The target is an RES domain-containing protein from Alphaproteobacteria.

Target sequence: MMPPSRKPRDNDLIDALEASEKIIYDGRVWRVLRAGRDSLAGSRPQGRWDDGSFDVLYTAREADGALAEIYFHLMRGQPVFPSRMEFTLAEISLNLKRALKLADLAALDSLGVDTGNYGRAHFARRLTEYTRTQEIAETAHFLDFDGLIVPNARWDCDNVVIFTGRVGPEAISTIAEQSPVDWEAWKQRANFP

Starting binder sequence: MTEEDKREVRALARKAADKGLSNAEAYDLFLEVYLDIFDGDDIELFSMMKELFFEKFREFKAQ

Co-folded model of the target and the binder:
Amino acid sequence: MMPPSRKPRDNDLIDALEASEKIIYDGRVWRVLRAGRDSLAGSRPQGRWDDGSFDVLYTAREADGALAEIYFHLMRGQPVFPSRMEFTLAEISLNLKRALKLADLAALDSLGVDTGNYGRAHFARRLTEYTRTQEIAETAHFLDFDGLIVPNARWDCDNVVIFTGRVGPEAISTIAEQSPVDWEAWKQRANFP
Amino acid sequence: MTEEDKREVRALARKAADKGLSNAEAYDLFLEVYLDIFDGDDIELFSMMKELFFEKFREFKAQ
Repeated sequence: MMPPSRKPRDNDLIDALEASEKIIYDGRVWRVLRAGRDSLAGSRPQGRWDDGSFDVLYTAREADGALAEIYFHLMRGQPVFPSRMEFTLAEISLNLKRALKLADLAALDSLGVDTGNYGRAHFARRLTEYTRTQEIAETAHFLDFDGLIVPNARWDCDNVVIFTGRVGPEAISTIAEQSPVDWEAWKQRANFP
Repeated sequence: MTEEDKREVRALARKAADKGLSNAEAYDLFLEVYLDIFDGDDIELFSMMKELFFEKFREFKAQ
């Protein structure tokens, strides 16, 4: 059997995460997804907080945070609403038993995340940021955390990154879905720039 | 994003520009080809490809 090609884990990072604040999260989270999709399905998109080796579900602690994140990707490159996509805003009840809280940029900076342009960097510079955030997420998953509480890059709230393989079906459920999302109404109500 | 992805995106942007599409029409054309990337939850790749698409679309319109 060939050994994995994975780089050795950073022992200083392991120590730092084991010393970091652990919380129980019992509350609501929000996710925006395409209409008709399963709001609880995890995936491995290799985003900011997953390296593709485990299933995650990206959510926000506020509905506006979830909306702002999808809005960013819809408007990236050209600020025009796509006429062919419909979205659902899902409200999810969540109980995490061992979440890792990295709730502000100072905490992320102390772990070696390049926070100078958190979420704002041009495509090429984003690769440097994502290398460290993905390493942090993989190490947290290795240490049996069931999720991360991290700053939302687009809204003044937290995100909850759920390690869906660590969460039983009793700990997560969809409370409500609102479809379709009315982006013009949201933009006006949110006083978005 | 692979070099093949970039070539495909550039070709699609050229097509959109040659047809004189508006920004909204060009977005719809992009979605005809690449919506499955969004639906596969690779939202970052989707938005990177869209960013390149519109960069090239604007470039080709200016020629």

All structures and binding outcomes described here are computational predictions, not measurements.

## Variant 1: E44D

Glu44, in the binder's third helix, forms salt bridges with target Arg76 and Arg126 and lies against Tyr130. With E44D, predicted affinity decreases, and the starting design remains the reference. No reliable binding pose emerges, so insufficient reach of the shorter acid is only a possible explanation.

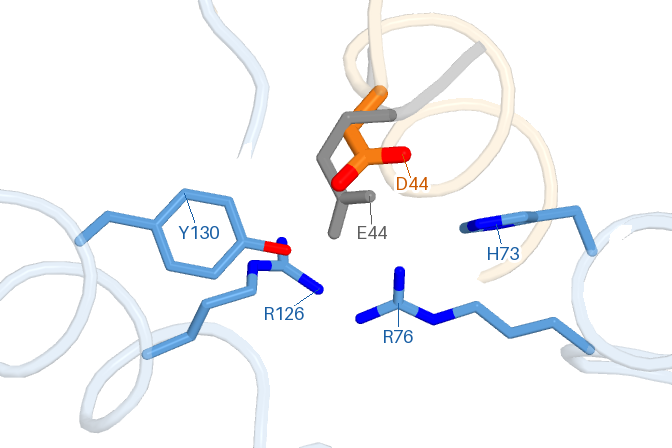
E44D is overlaid on the reference pose near target Arg76, Arg126 and Tyr130, with the old side chain gray, the new one orange and target residues blue. The close-ups each come from a single predicted structure, whose polar contacts are dashed; the text follows the consensus of the predictions, so the two can differ.

## Variant 2: F38Y/M48D/E51D

Binder Phe38, in the second helix, contacts target Arg34, Met85 and Phe87. In the third helix, Met48 rests on target Phe123 and Arg126, and Glu51 pairs with Arg76. The triple variant is inferior by the score and is dropped. Asp48 bridges both Arg76 and Arg126, and Asp51 keeps its salt bridge, but Tyr38 finds no stable partner and binder Asp39 loses target Arg34. No single mutation can be blamed.

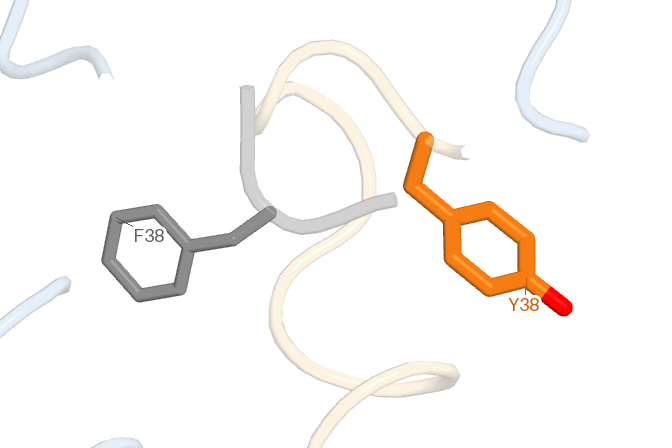
F38Y is shown with the old binder overlaid on the new pose and no target residue near enough to draw.

## Variant 3: F38V

This mutation alone replaces the binder ring that sits against target Arg34, Met85 and Phe87. The modelled interface deteriorates sharply, and Phe38 stays. The binder cannot be placed with confidence; valine may be too short to cover this largely hydrophobic patch.

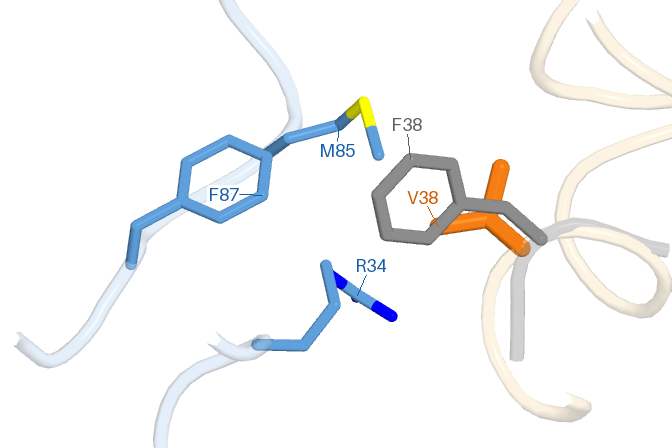
F38V is overlaid on the reference pose beside target Arg34, Met85 and Phe87.

## Variant 4: I43W/M48D/K50G

In the binder's third helix, Ile43 touches target His73, Met48 contacts Phe123 and Arg126, and Lys50 hydrogen-bonds to the backbone of His73, Leu74 and Arg76. Predicted affinity increases, making this variant the reference. Trp43 extends to target Ile70, Asp48 again pairs with Arg76 and Arg126, and Gly50 only grazes Gln78. Broader packing and complementary charge plausibly outweigh the lost lysine bonds, although the three effects cannot be separated.

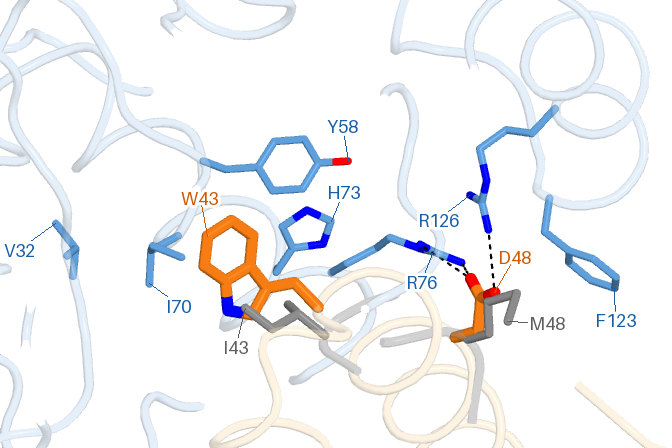
I43W and M48D are shown with target Ile70, His73, Arg76, Phe123 and Arg126.

## Variant 5: F54L

Further along the same helix, binder Phe54 lies against target Gln78 and Pro79. F54L is far inferior by the score and is discarded. No dependable pose is found, but a flat aromatic face may suit this proline-containing loop better than a branched side chain.

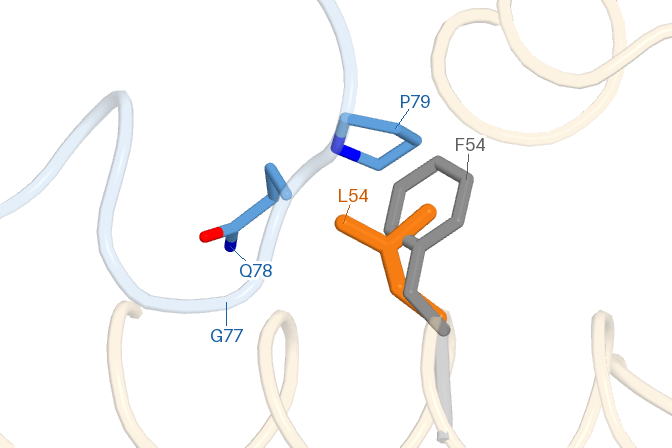
F54L is overlaid on the reference pose next to target Gly77, Gln78 and Pro79.

## Variant 6: Y27R

Tyr27, in the binder's second helix, hydrogen-bonds to the backbone of target Leu74 and packs against Gln78, Val80, Phe81 and Pro82. The modelled interaction gets much weaker with arginine, so tyrosine is retained. Arg27 still touches Val80 and Pro82 but bonds to the Phe81 backbone instead, while neighboring binder Asp28 loses its bond to target Ser83. A flexible cation is probably a poor substitute for a ring on this mostly nonpolar stretch.

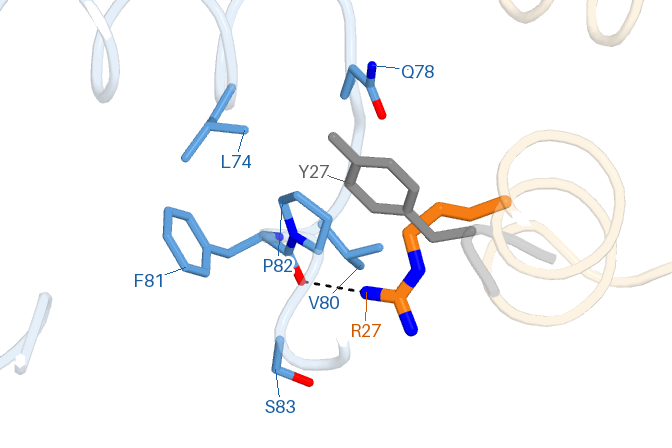
Y27R is shown with target Leu74, Val80, Phe81 and Pro82.

## Variant 7: D28Q

Binder Asp28 hydrogen-bonds to target Ser83 and forms a salt bridge with Arg84. Predicted affinity decreases steeply, and the reference is unchanged. Gln28 merely brushes Arg84, suggesting that a longer, neutral amide cannot replace a compact carboxylate that serves both partners.

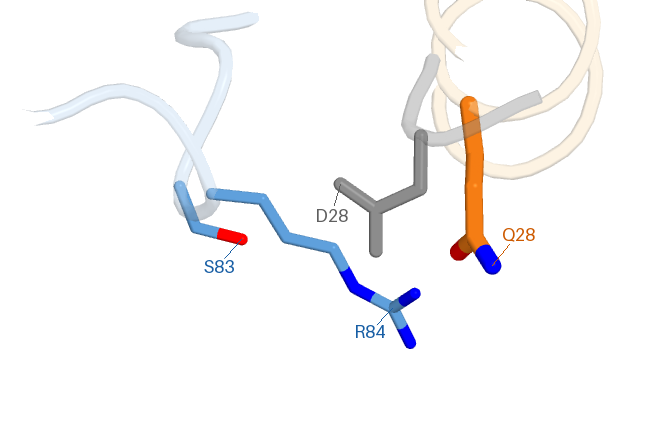
D28Q is shown beside target Ser83 and Arg84.

## Variant 8: Y27L

Leucine replaces the binder tyrosine that bonds to the target Leu74 backbone and spans the adjacent loop. The modelled interface deteriorates markedly, and the mutation is rejected. Leu27 keeps Val80, Phe81 and Pro82 but, like arginine, loses the Leu74 bond and the Gln78 contact. Hydrophobicity alone therefore seems insufficient without tyrosine's reach and hydroxyl.

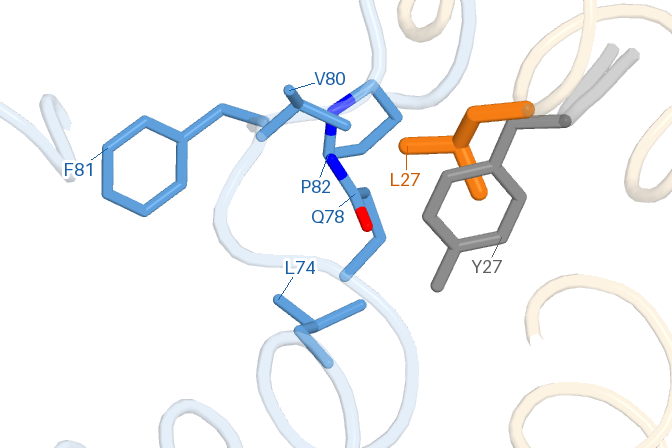
Y27L is shown with target Leu74, Gln78, Val80, Phe81 and Pro82.

## Variant 9: D42N

Asp42, in the loop between the binder's second and third helices, rests on target Pro45. D42N is superior by the score and becomes the reference. Asn42 itself hardly contacts Pro45, while binder Phe38, Asp41 and Trp43 gain packing against target Leu74, Ser43 and Glu69, respectively. The benefit may be indirect, as the mutated residue's own contacts do not explain it.

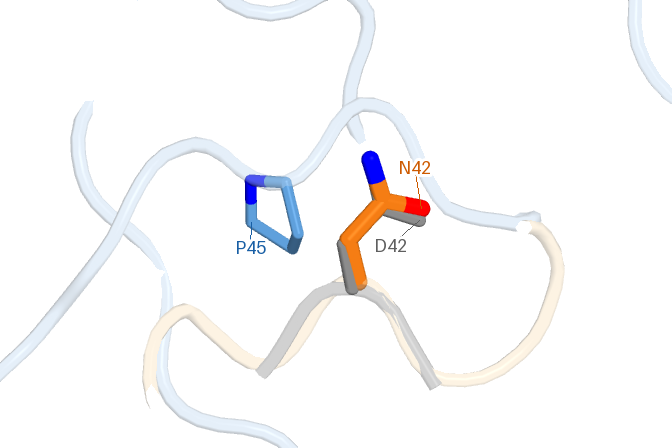
D42N is shown next to target Pro45.

## Variant 10: L35K

Leu35, in the binder's second helix, contacts target Arg34 and Met85. With lysine, the modelled interaction gets stronger, and L35K is carried forward. Lys35 keeps both contacts, presumably through its aliphatic stem, and binder Phe38 gains one with Arg34. The new positive charge close to that arginine would normally be unfavorable, so the contacts offer no clear explanation.

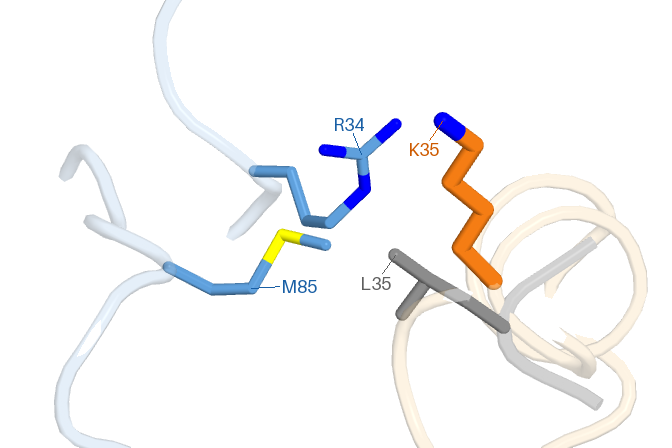
L35K is shown with target Arg34 and Met85.

## Variant 11: F38L/E44D

In the current reference, binder Phe38 contacts target Arg34, Ile70 and Phe87, while Glu44 lies against His73 and Arg126 and hydrogen-bonds to Tyr130. The modelled interface improves, and both mutations enter the reference. Leu38 sits on Met85 and Phe87, perhaps supplying reach that valine lacked. Asp44 keeps the Tyr130 bond and adds a salt bridge to Arg126, and binder Trp43 and Phe46 gain contact with target Leu74. Neither mutation can be credited alone. Since E44D was unfavorable in the starting design, its effect probably depends on the surrounding residues.

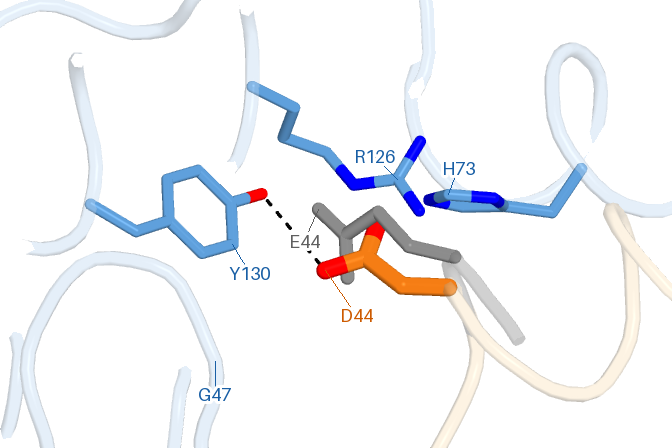
E44D is shown with target His73, Arg126 and Tyr130.

## Variant 12: E51D

Binder Glu51 both packs against target Arg76 and forms a salt bridge with it. Predicted affinity decreases with aspartate, so glutamate stays. The salt bridge survives, but the packing disappears, as does the bond from the binder's Gly50 backbone to target Gln78. Glutamate's extra methylene likely provides contact that charge alone does not.

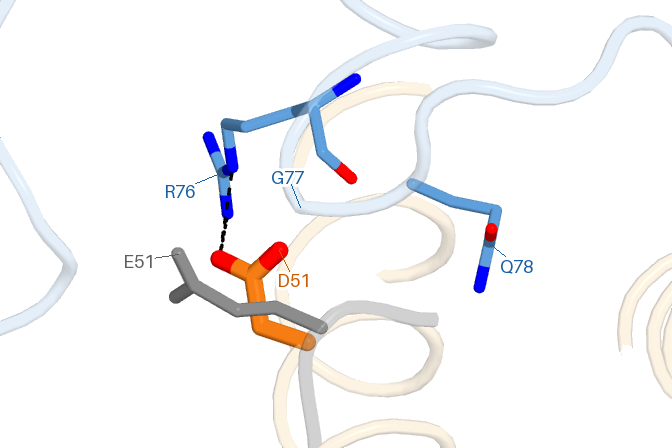
E51D is shown beside target Arg76, Gly77 and Gln78.

## Variant 13: L31I/W43K

Leu31, in the binder's second helix, touches target Pro82 and Met85. Binder Trp43 covers target Ile70, His73 and Leu74, with a backbone hydrogen bond to His73. The modelled interaction gets far weaker, and neither mutation is kept. Ile31 preserves its contacts, whereas Lys43 reaches Glu69 but loses Leu74 and the backbone bond. Binder Asp41 also separates from target Arg31 and Ser43. Removing the broad indole is the likelier cause, though it is not tested alone.

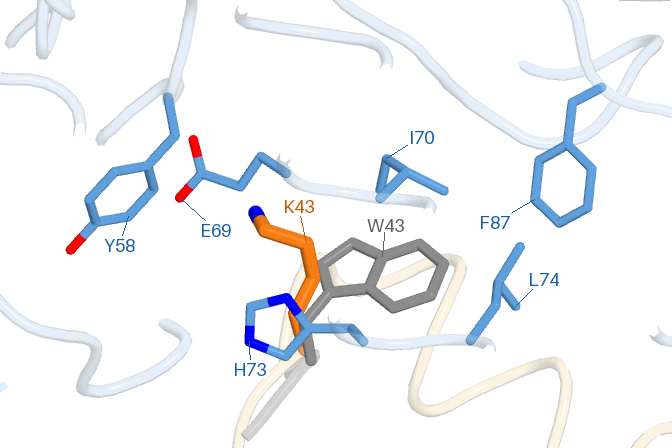
W43K is shown with target Glu69, Ile70, His73 and Leu74.

## Variant 14: N23Q/S47T

Binder Asn23, in the second helix, contacts target Pro79 and Val80, and Ser47, in the third, hydrogen-bonds to target His73 and Arg76. This pair is inferior by the score, leaving the reference in place. Gln23 only skims Gln78 and Val80, Thr47 bonds to His73 alone, and binder Asp48 loses its Arg76 salt bridge. Either enlargement could be disturbing the fit.

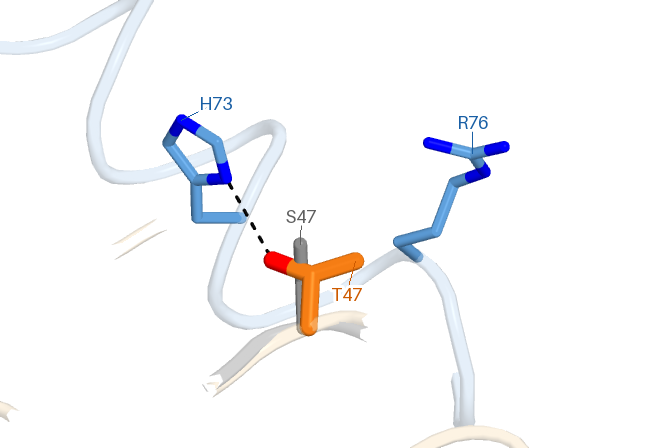
S47T is shown with target His73 and Arg76.

## Variant 15: S47Y

Tyrosine replaces the binder serine that bonds to both target His73 and Arg76. Predicted affinity decreases substantially, and Ser47 is retained. Tyr47 touches both residues but bonds to neither, and binder Trp43, Asp48 and Gly50 each lose a polar interaction. Together with the threonine variant, this suggests that the site suits a very small hydroxyl-bearing side chain.

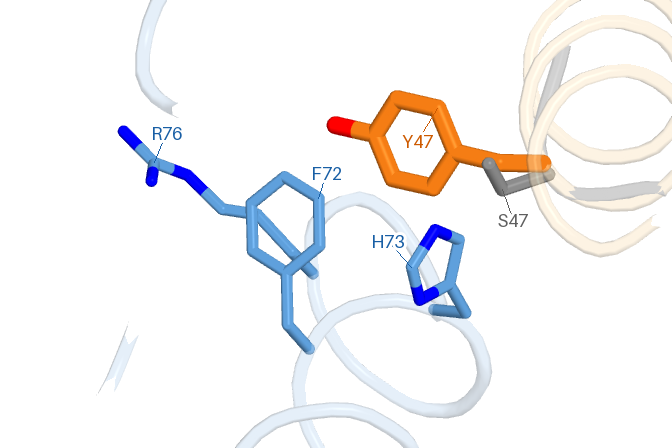
S47Y is shown with target Phe72, His73 and Arg76.

## Final design and target preferences

The best design is variant 11, which carries L35K/F38L/D42N/I43W/E44D/M48D/K50G. It is far superior to the start by the score, and its interface is predicted with confidence.

Final binder sequence: MTEEDKREVRALARKAADKGLSNAEAYDLFLEVYKDILDGDNWDLFSDMGELFFEKFREFKAQ

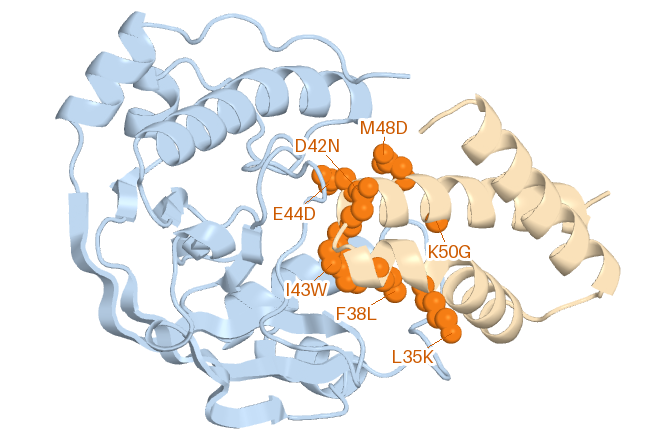
The final complex is shown with the target pale blue, the binder pale orange and the side chains that differ from the start as orange spheres.

The predictions favor a binder that meets this target's arginines with acids. Binder Asp28 pairs with target Arg84, Asp39 with Arg34 and Arg37, and Asp41 with Arg31, while Asp44, Asp48 and Glu51 engage Arg76 and Arg126. Length matters too: glutamate is preferred at binder position 51, and the choice at 44 depends on context.

They also favor aromatic cover for the target's nonpolar surfaces: binder Tyr27 along Val80 to Pro82 with its bond to Leu74, Trp43 over Ile70, His73 and Leu74, and Phe54 against Gln78 and Pro79. Binder Leu31 and Leu38 cover target Pro82, Met85 and Phe87, and Ser47 supplies a small hydroxyl for His73 and Arg76. Binder Lys35 and Asn42 are favored for less evident reasons.

The predictions argue against removing the binder's aromatic rings at 27, 54 and probably 43, neutralizing Asp28, shrinking position 38 to valine, or adding bulk at 47.